Designing a minibinder against a Thermosulfurimonas DUF86 protein

The target was a DUF86 domain-containing protein from Thermosulfurimonas, or possibly one domain of it.

Target sequence: MFTLHHKERPSVERLKRKVEKLDRAVRKLKEVLSGNPWEVPEEVLVELRVKRFEYAFEALWQAAMAFLRERGLECASPRSCFEGLLREGVVSAEEEETSVRILRMRNTLVHVYDEEEARRLAEEIARGPYASLMEGILRELKKFACKEA

Starting binder, a helical minibinder of 78 residues: MKKSDRDEKIKRFIRAMRKLKKKVQRRRENDDDDDDDDEALFKRFIRLFIKYLDAEFFDDDPAELEREIEALIERIEA

A model of the two together, with the target as the first chain:
């Protein structure tokens, strides 16, 4: 007698969890980019924009790592993961420059110590192409995760 | 239900933060020696509040964060 297992592979389940986490992180980030929910003080809005960008960025390259592993590839840093996304066509050639900008933005935020600079960078996060890039990557990773199910 | 209760607590925390912000600004304008303590409290309040809003991402205990914020509010209003 032959019994079928209904379990997905652990690596596919991990990818789906990473994509779901990225999806939630991007939605949370977007909530504070075009508006000010609860009309929080400006200092809170600045910190929310920065913190939620950092969360979404971390979730993004972790989802990229899981995706690349499903393709038999490895990455161990945000830069190498974005390079992998470009090679695999998840990031288009037209989006390559934006991927360099998002990596630079993340590095800049690590070294911010001036309130005025933090305020300026929070505005750049809100007005720049970063959330749009994240959404595009999320859509491509969702399509891949759906097929592997 | 839980969302409605959470939203009310968030609004109360924001009101308390605005009071502390005014206090910090007033003491800064007066060059008061206590403005460093109030600024530290304000920065700690912001940090705790953001953790509270995002507790779901980090498996933080929202009830514990709520208690820390409540204790901080009592210090400000004492």
């Amino acid at each position: 007698m032959f019994t079928l297992h209904h379990k997905e592979r652990p690596s596919v389940e991990r990818l789906k969890r990473k994509v779901e986490k990225l999806d939630r992180a991007v939605r949370k980030l977007k909530e504070v980019l075009s508006g000010n929910p609860w009309e929080v003080p400006e200092e809170v809005l600045v910190e929310l924009r920065v913190k939620r960008f950092e969360y979404a960025f971390e979730a993004l390259w972790q989802a990229a790592m899981a995706f690349l592993r499903e393709r038999g590839l490895e990455c161990a840093s945000p830069r190498s993961c974005f390079e992998g996304l470009l090679r695999e066509g998840v990031v288009s050639a037209e989006e390559e420059e934006t991927s360099v900008r998002i990596l630079r933005m993340r590095n800049t935020l690590v070294h911010v110590y001036d309130e005025e600079e933090a305020r300026r960078l929070a505005e750049e996060i809100a007005r720049g192409p970063y959330a749009s890039l994240m959404e595009g990557i999320l859509r491509e990773l969702k399509k891949f995760a759906c097929k592997e199910a | 239900m839980k969302k409605s209760d959470r939203d009310e607590k968030i609004k109360r925390f924001i009101r308390a933060m605005r009071k502390l912000k005014k206090k910090v600004q007033r003491r800064r304008e007066n060059d008061d020696d206590d403005d460093d303590d109030d600024e530290a409290l304000f920065k700690r309040f912001i940090r705790l509040f953001i953790k509270y809003l995002d507790a779901e991402f980090f498996d933080d205990d929202p009830a514990e964060l709520e208690r820390e914020i409540e204790a901080l509010i009592e210090r400000i209003e004492a």

All structures and changes in binding described here came from a computational model, and none was observed in an experiment.

The starting binder laid two helices against the target. From helix 1, Ile10, Ile14 and Met17 covered target Trp38, Val40, Pro41 and Val44. From helix 2, Ile46, Phe49, Ile50 and Leu53 gathered around target Val44 and Leu48, while Asp54 and Glu56 formed salt bridges with target Arg52 and Lys28, respectively. Every swap below was in the binder, and each variant was built on and compared with the reference, the best design up to that point.

Variant 1. In p.Arg18Val/Asp54Glu, the original Arg18 had rested on target Pro41 and hydrogen-bonded to the backbone of target Glu39, while Asp54 had paired with target Arg52. Bearing these swaps, the binder was predicted to bind far less strongly, and both were dropped. Val18 still touched the proline, but its side chain could not donate a hydrogen bond. The longer Glu54 switched to target Lys51. Either change may have been costly.

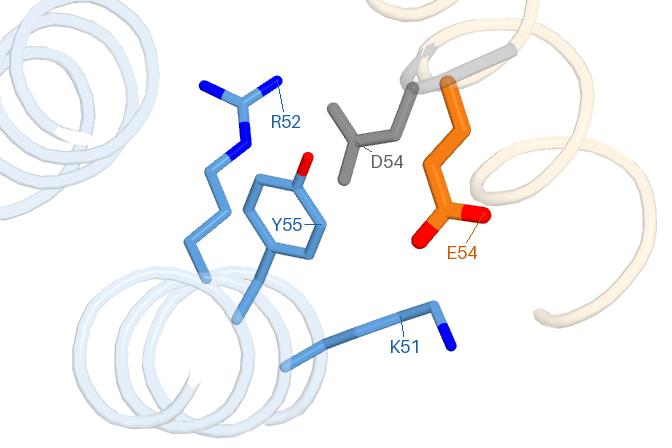
The p.Asp54Glu swap near target Lys51, Arg52 and Tyr55, with the old side chain gray, the new one orange and target residues blue. In every panel, a dashed line is a polar contact in that particular model; a bond that most other predictions lack is treated as absent in the text.

Variant 2. The swaps p.Asp7Glu/Asp54Ile replaced an aspartate that grazed target Trp38 and the one paired with target Arg52. In this variant, modelled recognition was much poorer than in the reference, which stood. Glu7 found no lasting partner, and Ile54 lay against target Tyr55. Binder contacts grew at target Arg52 and Lys28 but thinned at Glu43 and Val44, suggesting that the missing salt bridge came with a less favorable fit.

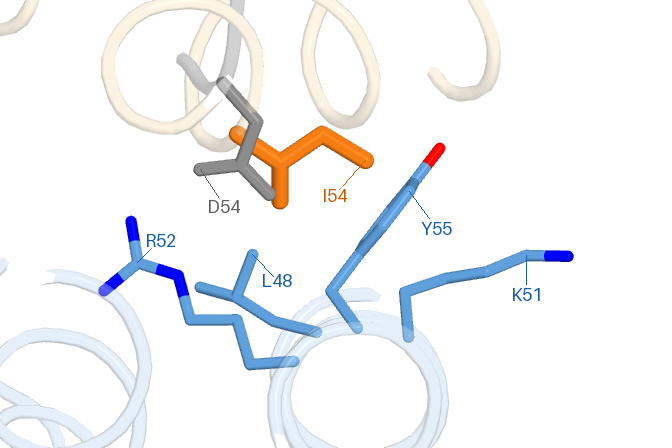
The p.Asp54Ile swap with target Leu48, Lys51, Arg52 and Tyr55.

Variant 3. Before p.Lys43Arg/Glu56Arg, Lys43 had only brushed target Glu115, and Glu56 had paired with target Lys28. Against the reference, computed binding was far weaker, so neither swap was kept. No reliable placement on the target emerged. Reversing a charge beside a lysine could have turned attraction into repulsion, although that swap was not tested alone.

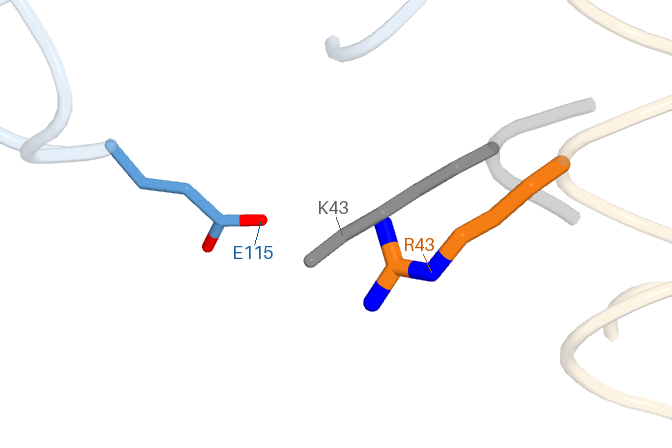
The p.Lys43Arg swap with target Glu115.

Variant 4. With p.Leu53Trp/Glu56Gln, the binder gave up a leucine touching target Trp38 and Leu48, and the glutamate paired with target Lys28. Incorporating these swaps was predicted to leave affinity about the same, and the reference stayed. Trp53 additionally reached target Val40, but binder Ile10 and Ile14 left target Trp38, and Gln56 had no steady partner. The large ring may simply have taken over its neighbors' packing.

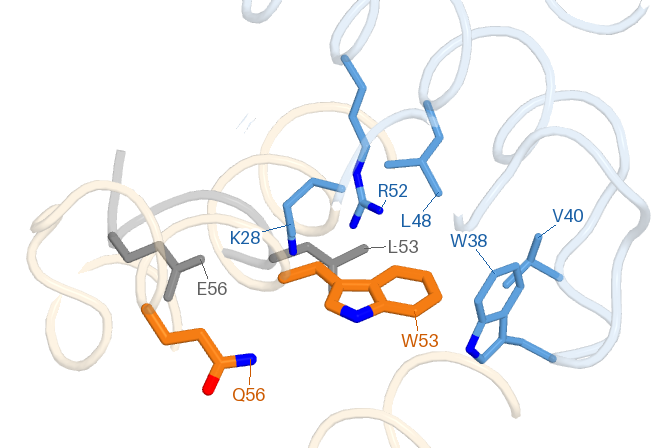
The p.Leu53Trp/Glu56Gln swaps with target Lys28, Trp38, Val40, Leu48 and Arg52.

Variant 5. The pair p.Ile10Glu/Met17Leu altered helix 1, where Ile10 had leaned on target Trp38 and Met17 on target Pro41 and Val44. The predicted effect on binding was favorable, and this became the reference. Leu17 kept the methionine's partners, while Glu10 held no steady contact. Target Lys28 gained a salt bridge to binder Asp54 and a backbone hydrogen bond with binder Leu53, which left target Trp38. The benefit may have been indirect, and could not be assigned to either swap.

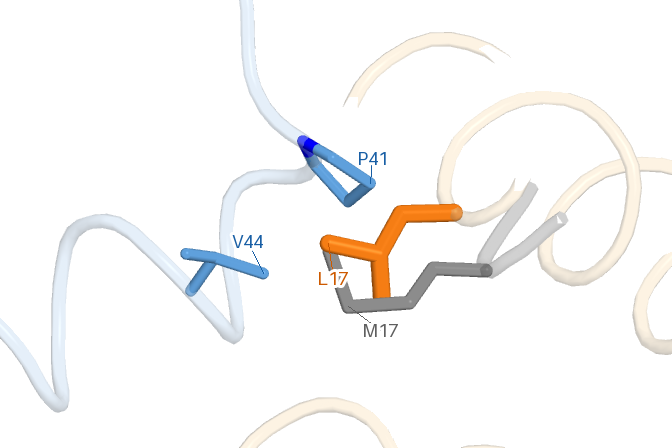
The p.Met17Leu swap with target Pro41 and Val44.

Variant 6. In p.Lys3Asp/Ile50Phe, the outgoing Lys3 had no regular partner, whereas Ile50 had sat against target Glu47, Leu48 and Lys51. With both swaps, the binder was predicted to bind more strongly and became the reference. The pose shifted. Phe50 added target Val44 to its contacts, Asp3 met target Arg24 through packing and a backbone hydrogen bond, and binder Asp7 formed salt bridges with target Arg24, Arg27 and Lys28. Binder Arg18 lost its contacts, and binder Lys21 stopped packing against target Glu43. Acids facing a basic patch, together with a broader hydrophobic side chain, plausibly outweighed those losses.

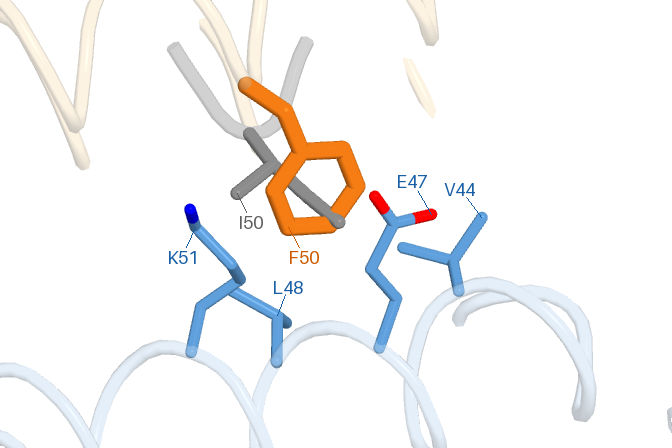
The p.Ile50Phe swap with target Val44, Glu47, Leu48 and Lys51.

Variant 7. The swaps p.Lys11Pro/Glu56Met removed a helix 1 lysine with no steady contact and a glutamate now paired with target Arg24. Predicted recognition fell far below that of the reference, and the variant was discarded. The model could not settle on a pose. Proline lacks the backbone amide hydrogen that a helix relies on, so distortion of helix 1 was a reasonable, unproven explanation.

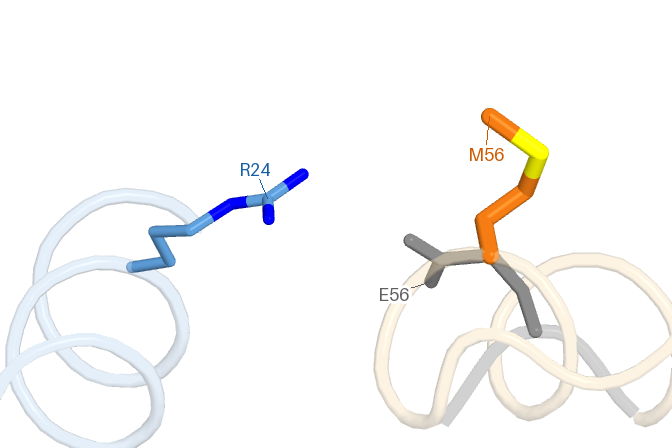
The p.Glu56Met swap with target Arg24.

Variant 8. Before p.Ile46Met/Phe57Val, Ile46 had touched target Val44. Phe57 had nestled among target Lys21, Tyr55, Glu58 and Ala59, with a backbone hydrogen bond to that lysine. Compared with the reference, modelled binding was much weaker, and the reference remained. Met46 lay on target Glu43, Val57 reached only target Tyr55, and binder Asp54 lost its hydrogen bonds to that tyrosine. Valine was probably too small to fill the ring's place.

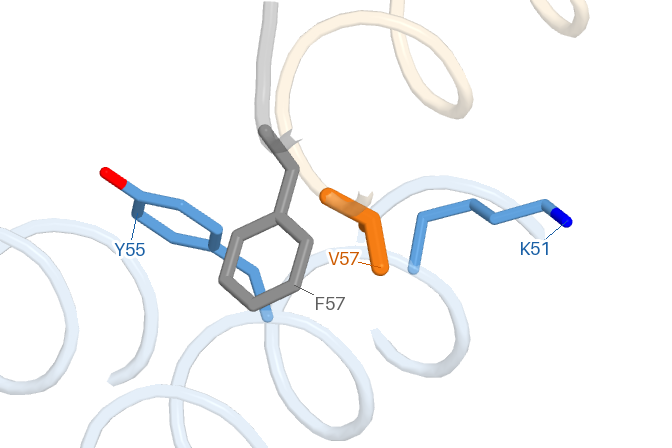
The p.Phe57Val swap with target Lys51 and Tyr55, with the old binder laid onto the new pose.

Variant 9. The pair p.Phe42Trp/Phe57Ile replaced the ring resting on target Pro41 and the ring lodged by target Lys21, Tyr55, Glu58 and Ala59. Incorporating them was expected to reduce affinity sharply, so neither went forward. Trp42 stayed on the proline, but Ile57 touched only target Lys51 and Tyr55, and packing elsewhere on target Val44 and Leu48 thinned. As with valine, a branched aliphatic side chain seemed a poor substitute at 57, though each came with a second swap.

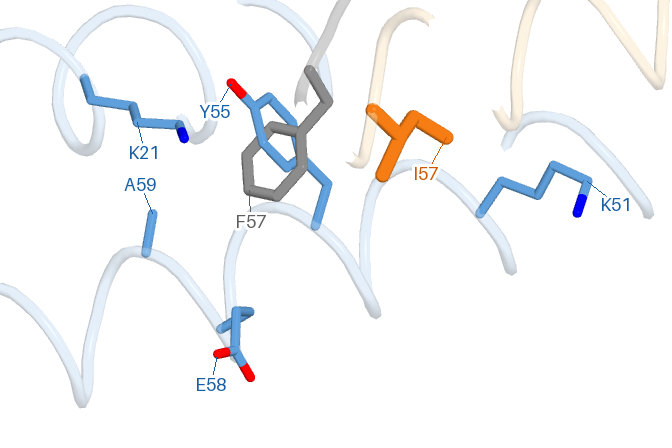
The p.Phe57Ile swap with target Lys21, Lys51, Tyr55, Glu58 and Ala59.

Variant 10. The swaps p.Glu10Ala/Leu53Pro took away a glutamate that, in the shifted pose, bridged target Lys28 and Arg52, and a leucine lying on target Tyr55. Their computed effect on binding was strongly unfavorable, and both were rejected. No dependable pose was found. Alanine could not form the salt bridges, and proline may have bent helix 2; either might have sufficed.

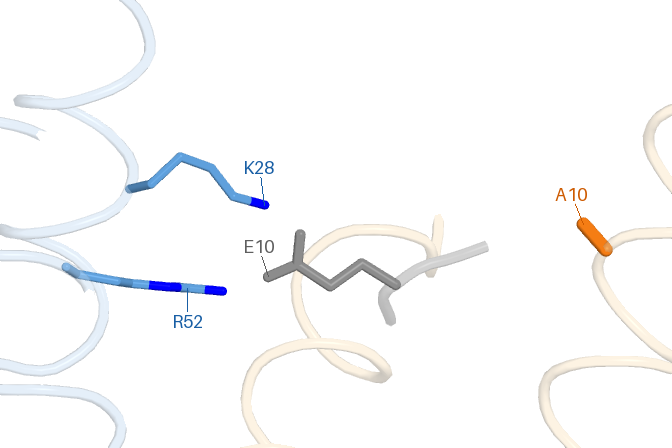
The p.Glu10Ala swap with target Lys28 and Arg52, with the variant laid onto the earlier design's pose.

Variant 11. Both residues changed by p.Arg6Ser/Glu56Leu had met target Arg24, Arg6 by packing and Glu56 by a salt bridge. Bearing these swaps, the binder had about the same predicted strength, and the reference was retained. Neither new residue held a contact, and binder Asp7 also lost its bridge to that arginine. Removing a nearby positive charge may have offset the losses. With variant 4, this suggested that the acid at 56 was dispensable, pointing toward the proline in variant 7.

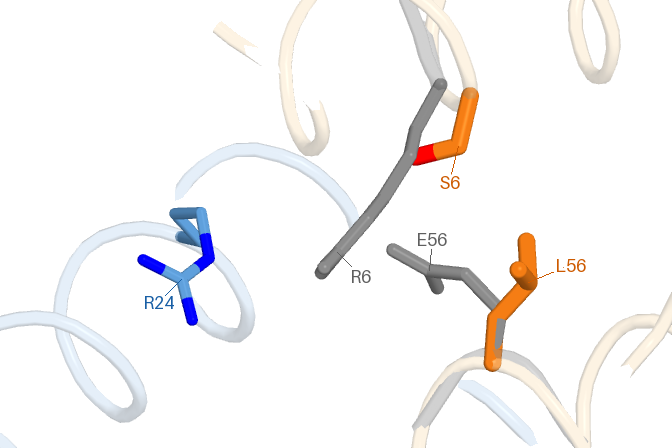
The p.Arg6Ser/Glu56Leu swaps with target Arg24.

Variant 12. In p.Glu10Arg/Asp54Gln, the original Glu10 had bridged target Lys28 and Arg52, while Asp54 had paired with target Lys51 and hydrogen-bonded to target Tyr55. Modelled recognition was far poorer than in the reference, and the swaps were abandoned. The binder had no convincing pose. Arg10 would have brought positive charge to a basic patch, and Gln54 could not form a salt bridge, so lost charge complementarity was the likely cause.

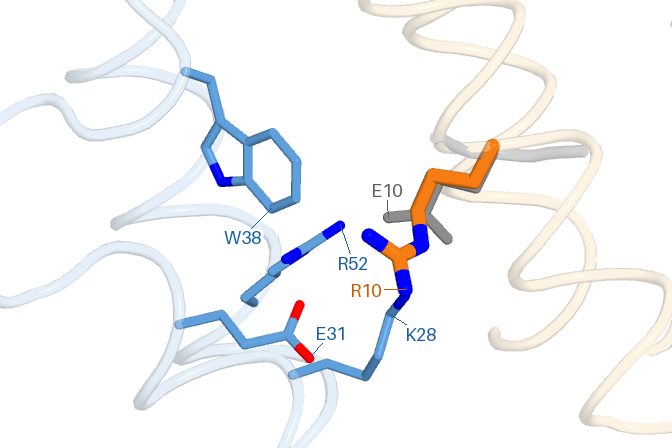
The p.Glu10Arg swap with target Lys28, Glu31, Trp38 and Arg52, with the variant laid onto the earlier design's pose.

Variant 13. The pair p.Phe42Tyr/Ile46Phe changed helix 2, where Phe42 had touched target Pro41 and Ile46 target Val44. Against the reference, predicted binding was stronger, and both swaps were carried forward. Tyr42 hydrogen-bonded to target Glu43, and Phe46 spread across target Glu43, Val44 and Glu47. Binder Leu17 left target Pro41, and binder Phe50 left target Val44. The added hydroxyl and wider ring probably suited this partly hydrophobic, partly acidic surface, though their shares were unknown.

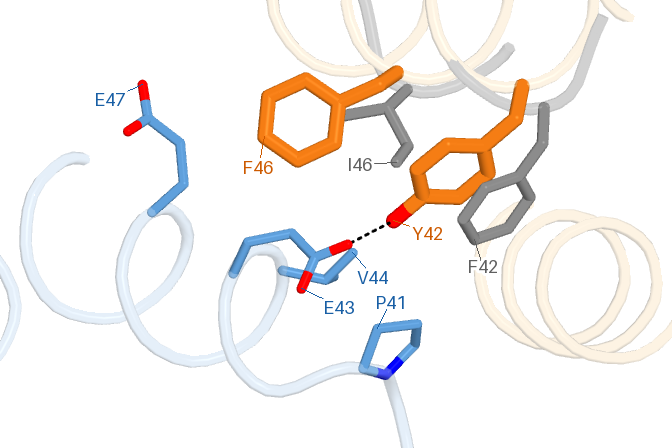
The p.Phe42Tyr/Ile46Phe swaps with target Pro41, Glu43, Val44 and Glu47.

Variant 14. Before p.Ile14Leu/Asp35Ala, Ile14 had touched only target Trp38, and Asp35 had no steady partner. Incorporating the swaps was predicted to boost affinity, making this the reference. Leu14 reached target Trp38, Val40 and Leu48, while Ala35 remained unengaged. Binder Lys11 settled on target Trp38 and binder Tyr42 on target Pro41, although binder Leu17 left target Val44. Leucine branches farther from the backbone than isoleucine and may have fitted this hydrophobic patch better, but Ala35 could have helped by stabilizing its helix.

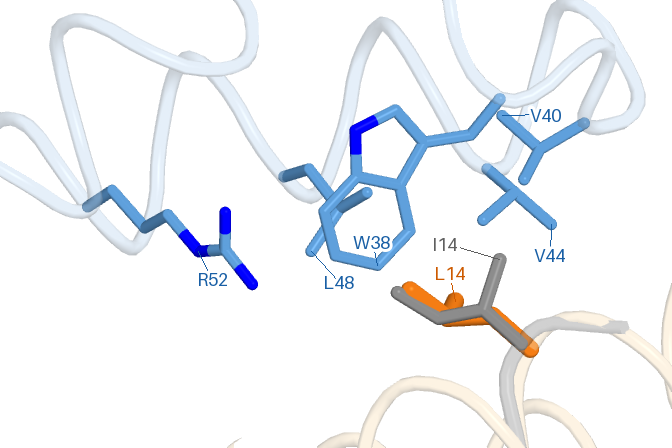
The p.Ile14Leu swap with target Trp38, Val40, Val44, Leu48 and Arg52.

Variant 15. The swaps p.Lys11Arg/Ala71Glu replaced the lysine on target Trp38 and a helix 3 alanine with no regular target contact. Their predicted effect on binding was essentially nil, and neither was adopted. Arg11 lay on the same tryptophan, and Glu71 found no partner. Either long, basic side chain apparently could cover the ring.

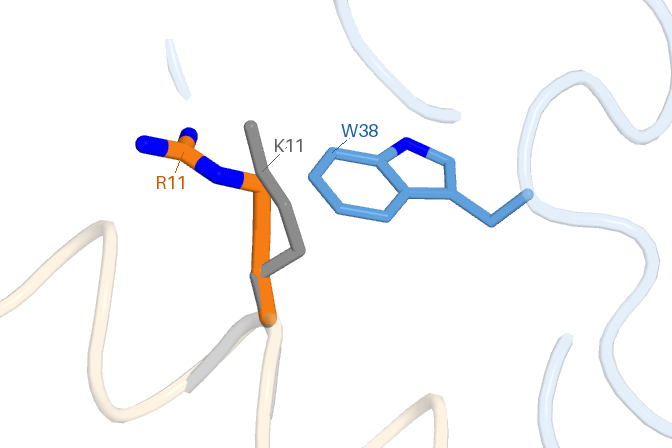
The p.Lys11Arg swap with target Trp38.

Variant 16. In p.Glu29Ala/Asp37Glu, neither original residue, on helices 1 and 2 respectively, had made steady contact with the target. With these swaps, the binder was expected to bind about as strongly as before, and the reference stood. The replacements were equally unengaged, consistent with tolerant positions outside the interface.

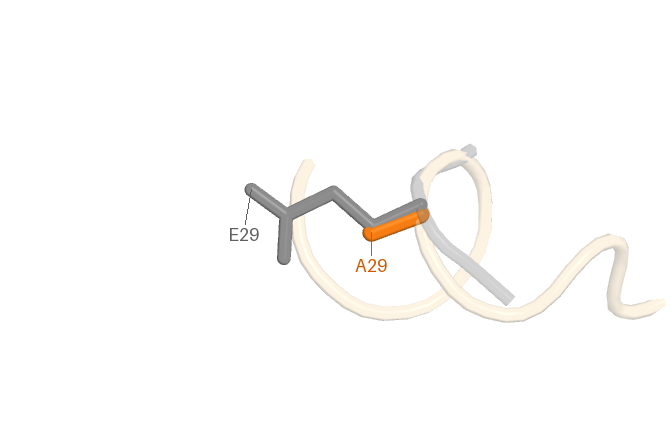
The p.Glu29Ala swap, with no target residue close enough to draw.

Variant 17. The pair p.Phe45Met/Leu48Asp changed hydrophobic residues of helix 2 that had no lasting target contact. In this variant, predicted recognition was much poorer than in the reference, so it was set aside. Neither replacement engaged the target, yet packing by binder Asp3, Lys11 and Tyr42 was lost, while binder Glu56 regained its bridge to target Arg24. Direct contacts did not explain the result; a charge at 48 may have disturbed the binder's own core.

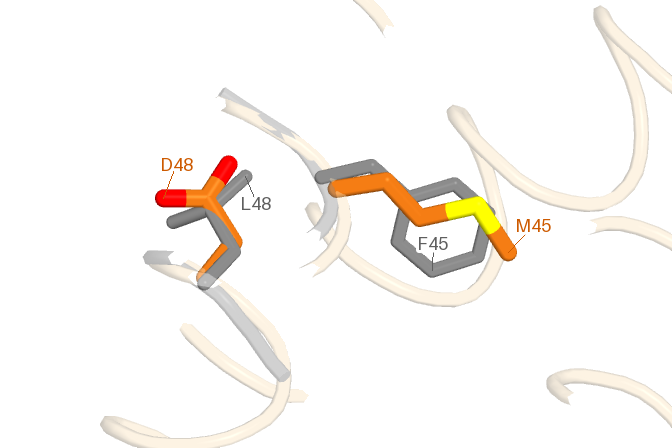
The p.Phe45Met/Leu48Asp swaps, with the old binder laid onto the new pose and no target residue close enough to draw.

The best design overall was variant 14, carrying p.Lys3Asp/Ile10Glu/Ile14Leu/Met17Leu/Asp35Ala/Phe42Tyr/Ile46Phe/Ile50Phe. It was predicted to bind far better than the starting design, with a confidently modelled interface.

Final sequence: MKDSDRDEKEKRFLRALRKLKKKVQRRRENDDDDADDDEALYKRFFRLFFKYLDAEFFDDDPAELEREIEALIERIEA

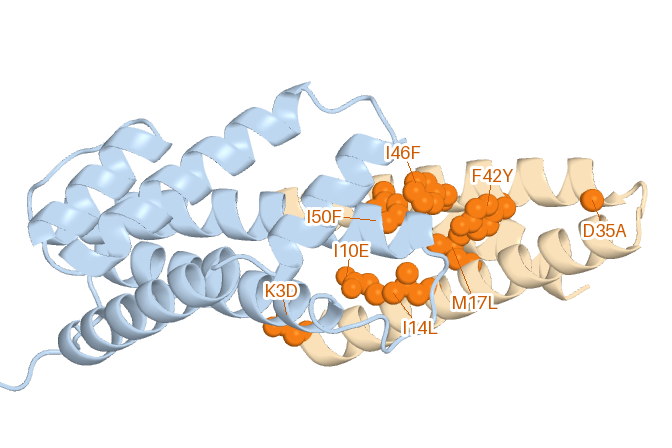
The final complex, with the target pale blue, the binder pale orange and side chains that differ from the start as orange spheres.

The predictions favored a binder with hydrophobic packing bordered by matching charges. On helix 1, that meant acids at 3, 7 and 10 facing target Arg24, Arg27, Lys28 and Arg52, leucine at 14 against target Trp38, Val40 and Leu48, and lysine or arginine at 11 over the tryptophan. On helix 2, they favored tyrosine at 42 to hydrogen-bond with target Glu43, phenylalanines at 46 and 50 along the target surface from Glu43 to Lys51, aspartate at 54 beside target Lys51 and Tyr55, and phenylalanine at 57 among target Lys21, Tyr55, Glu58 and Ala59.

They argued against proline within the contacting helices, positive charge at 10 or 56, replacing binder Asp54, shrinking binder Phe57, and placing charge in the binder's probable core. Because the swaps always came in pairs, these single-position preferences remained inferences.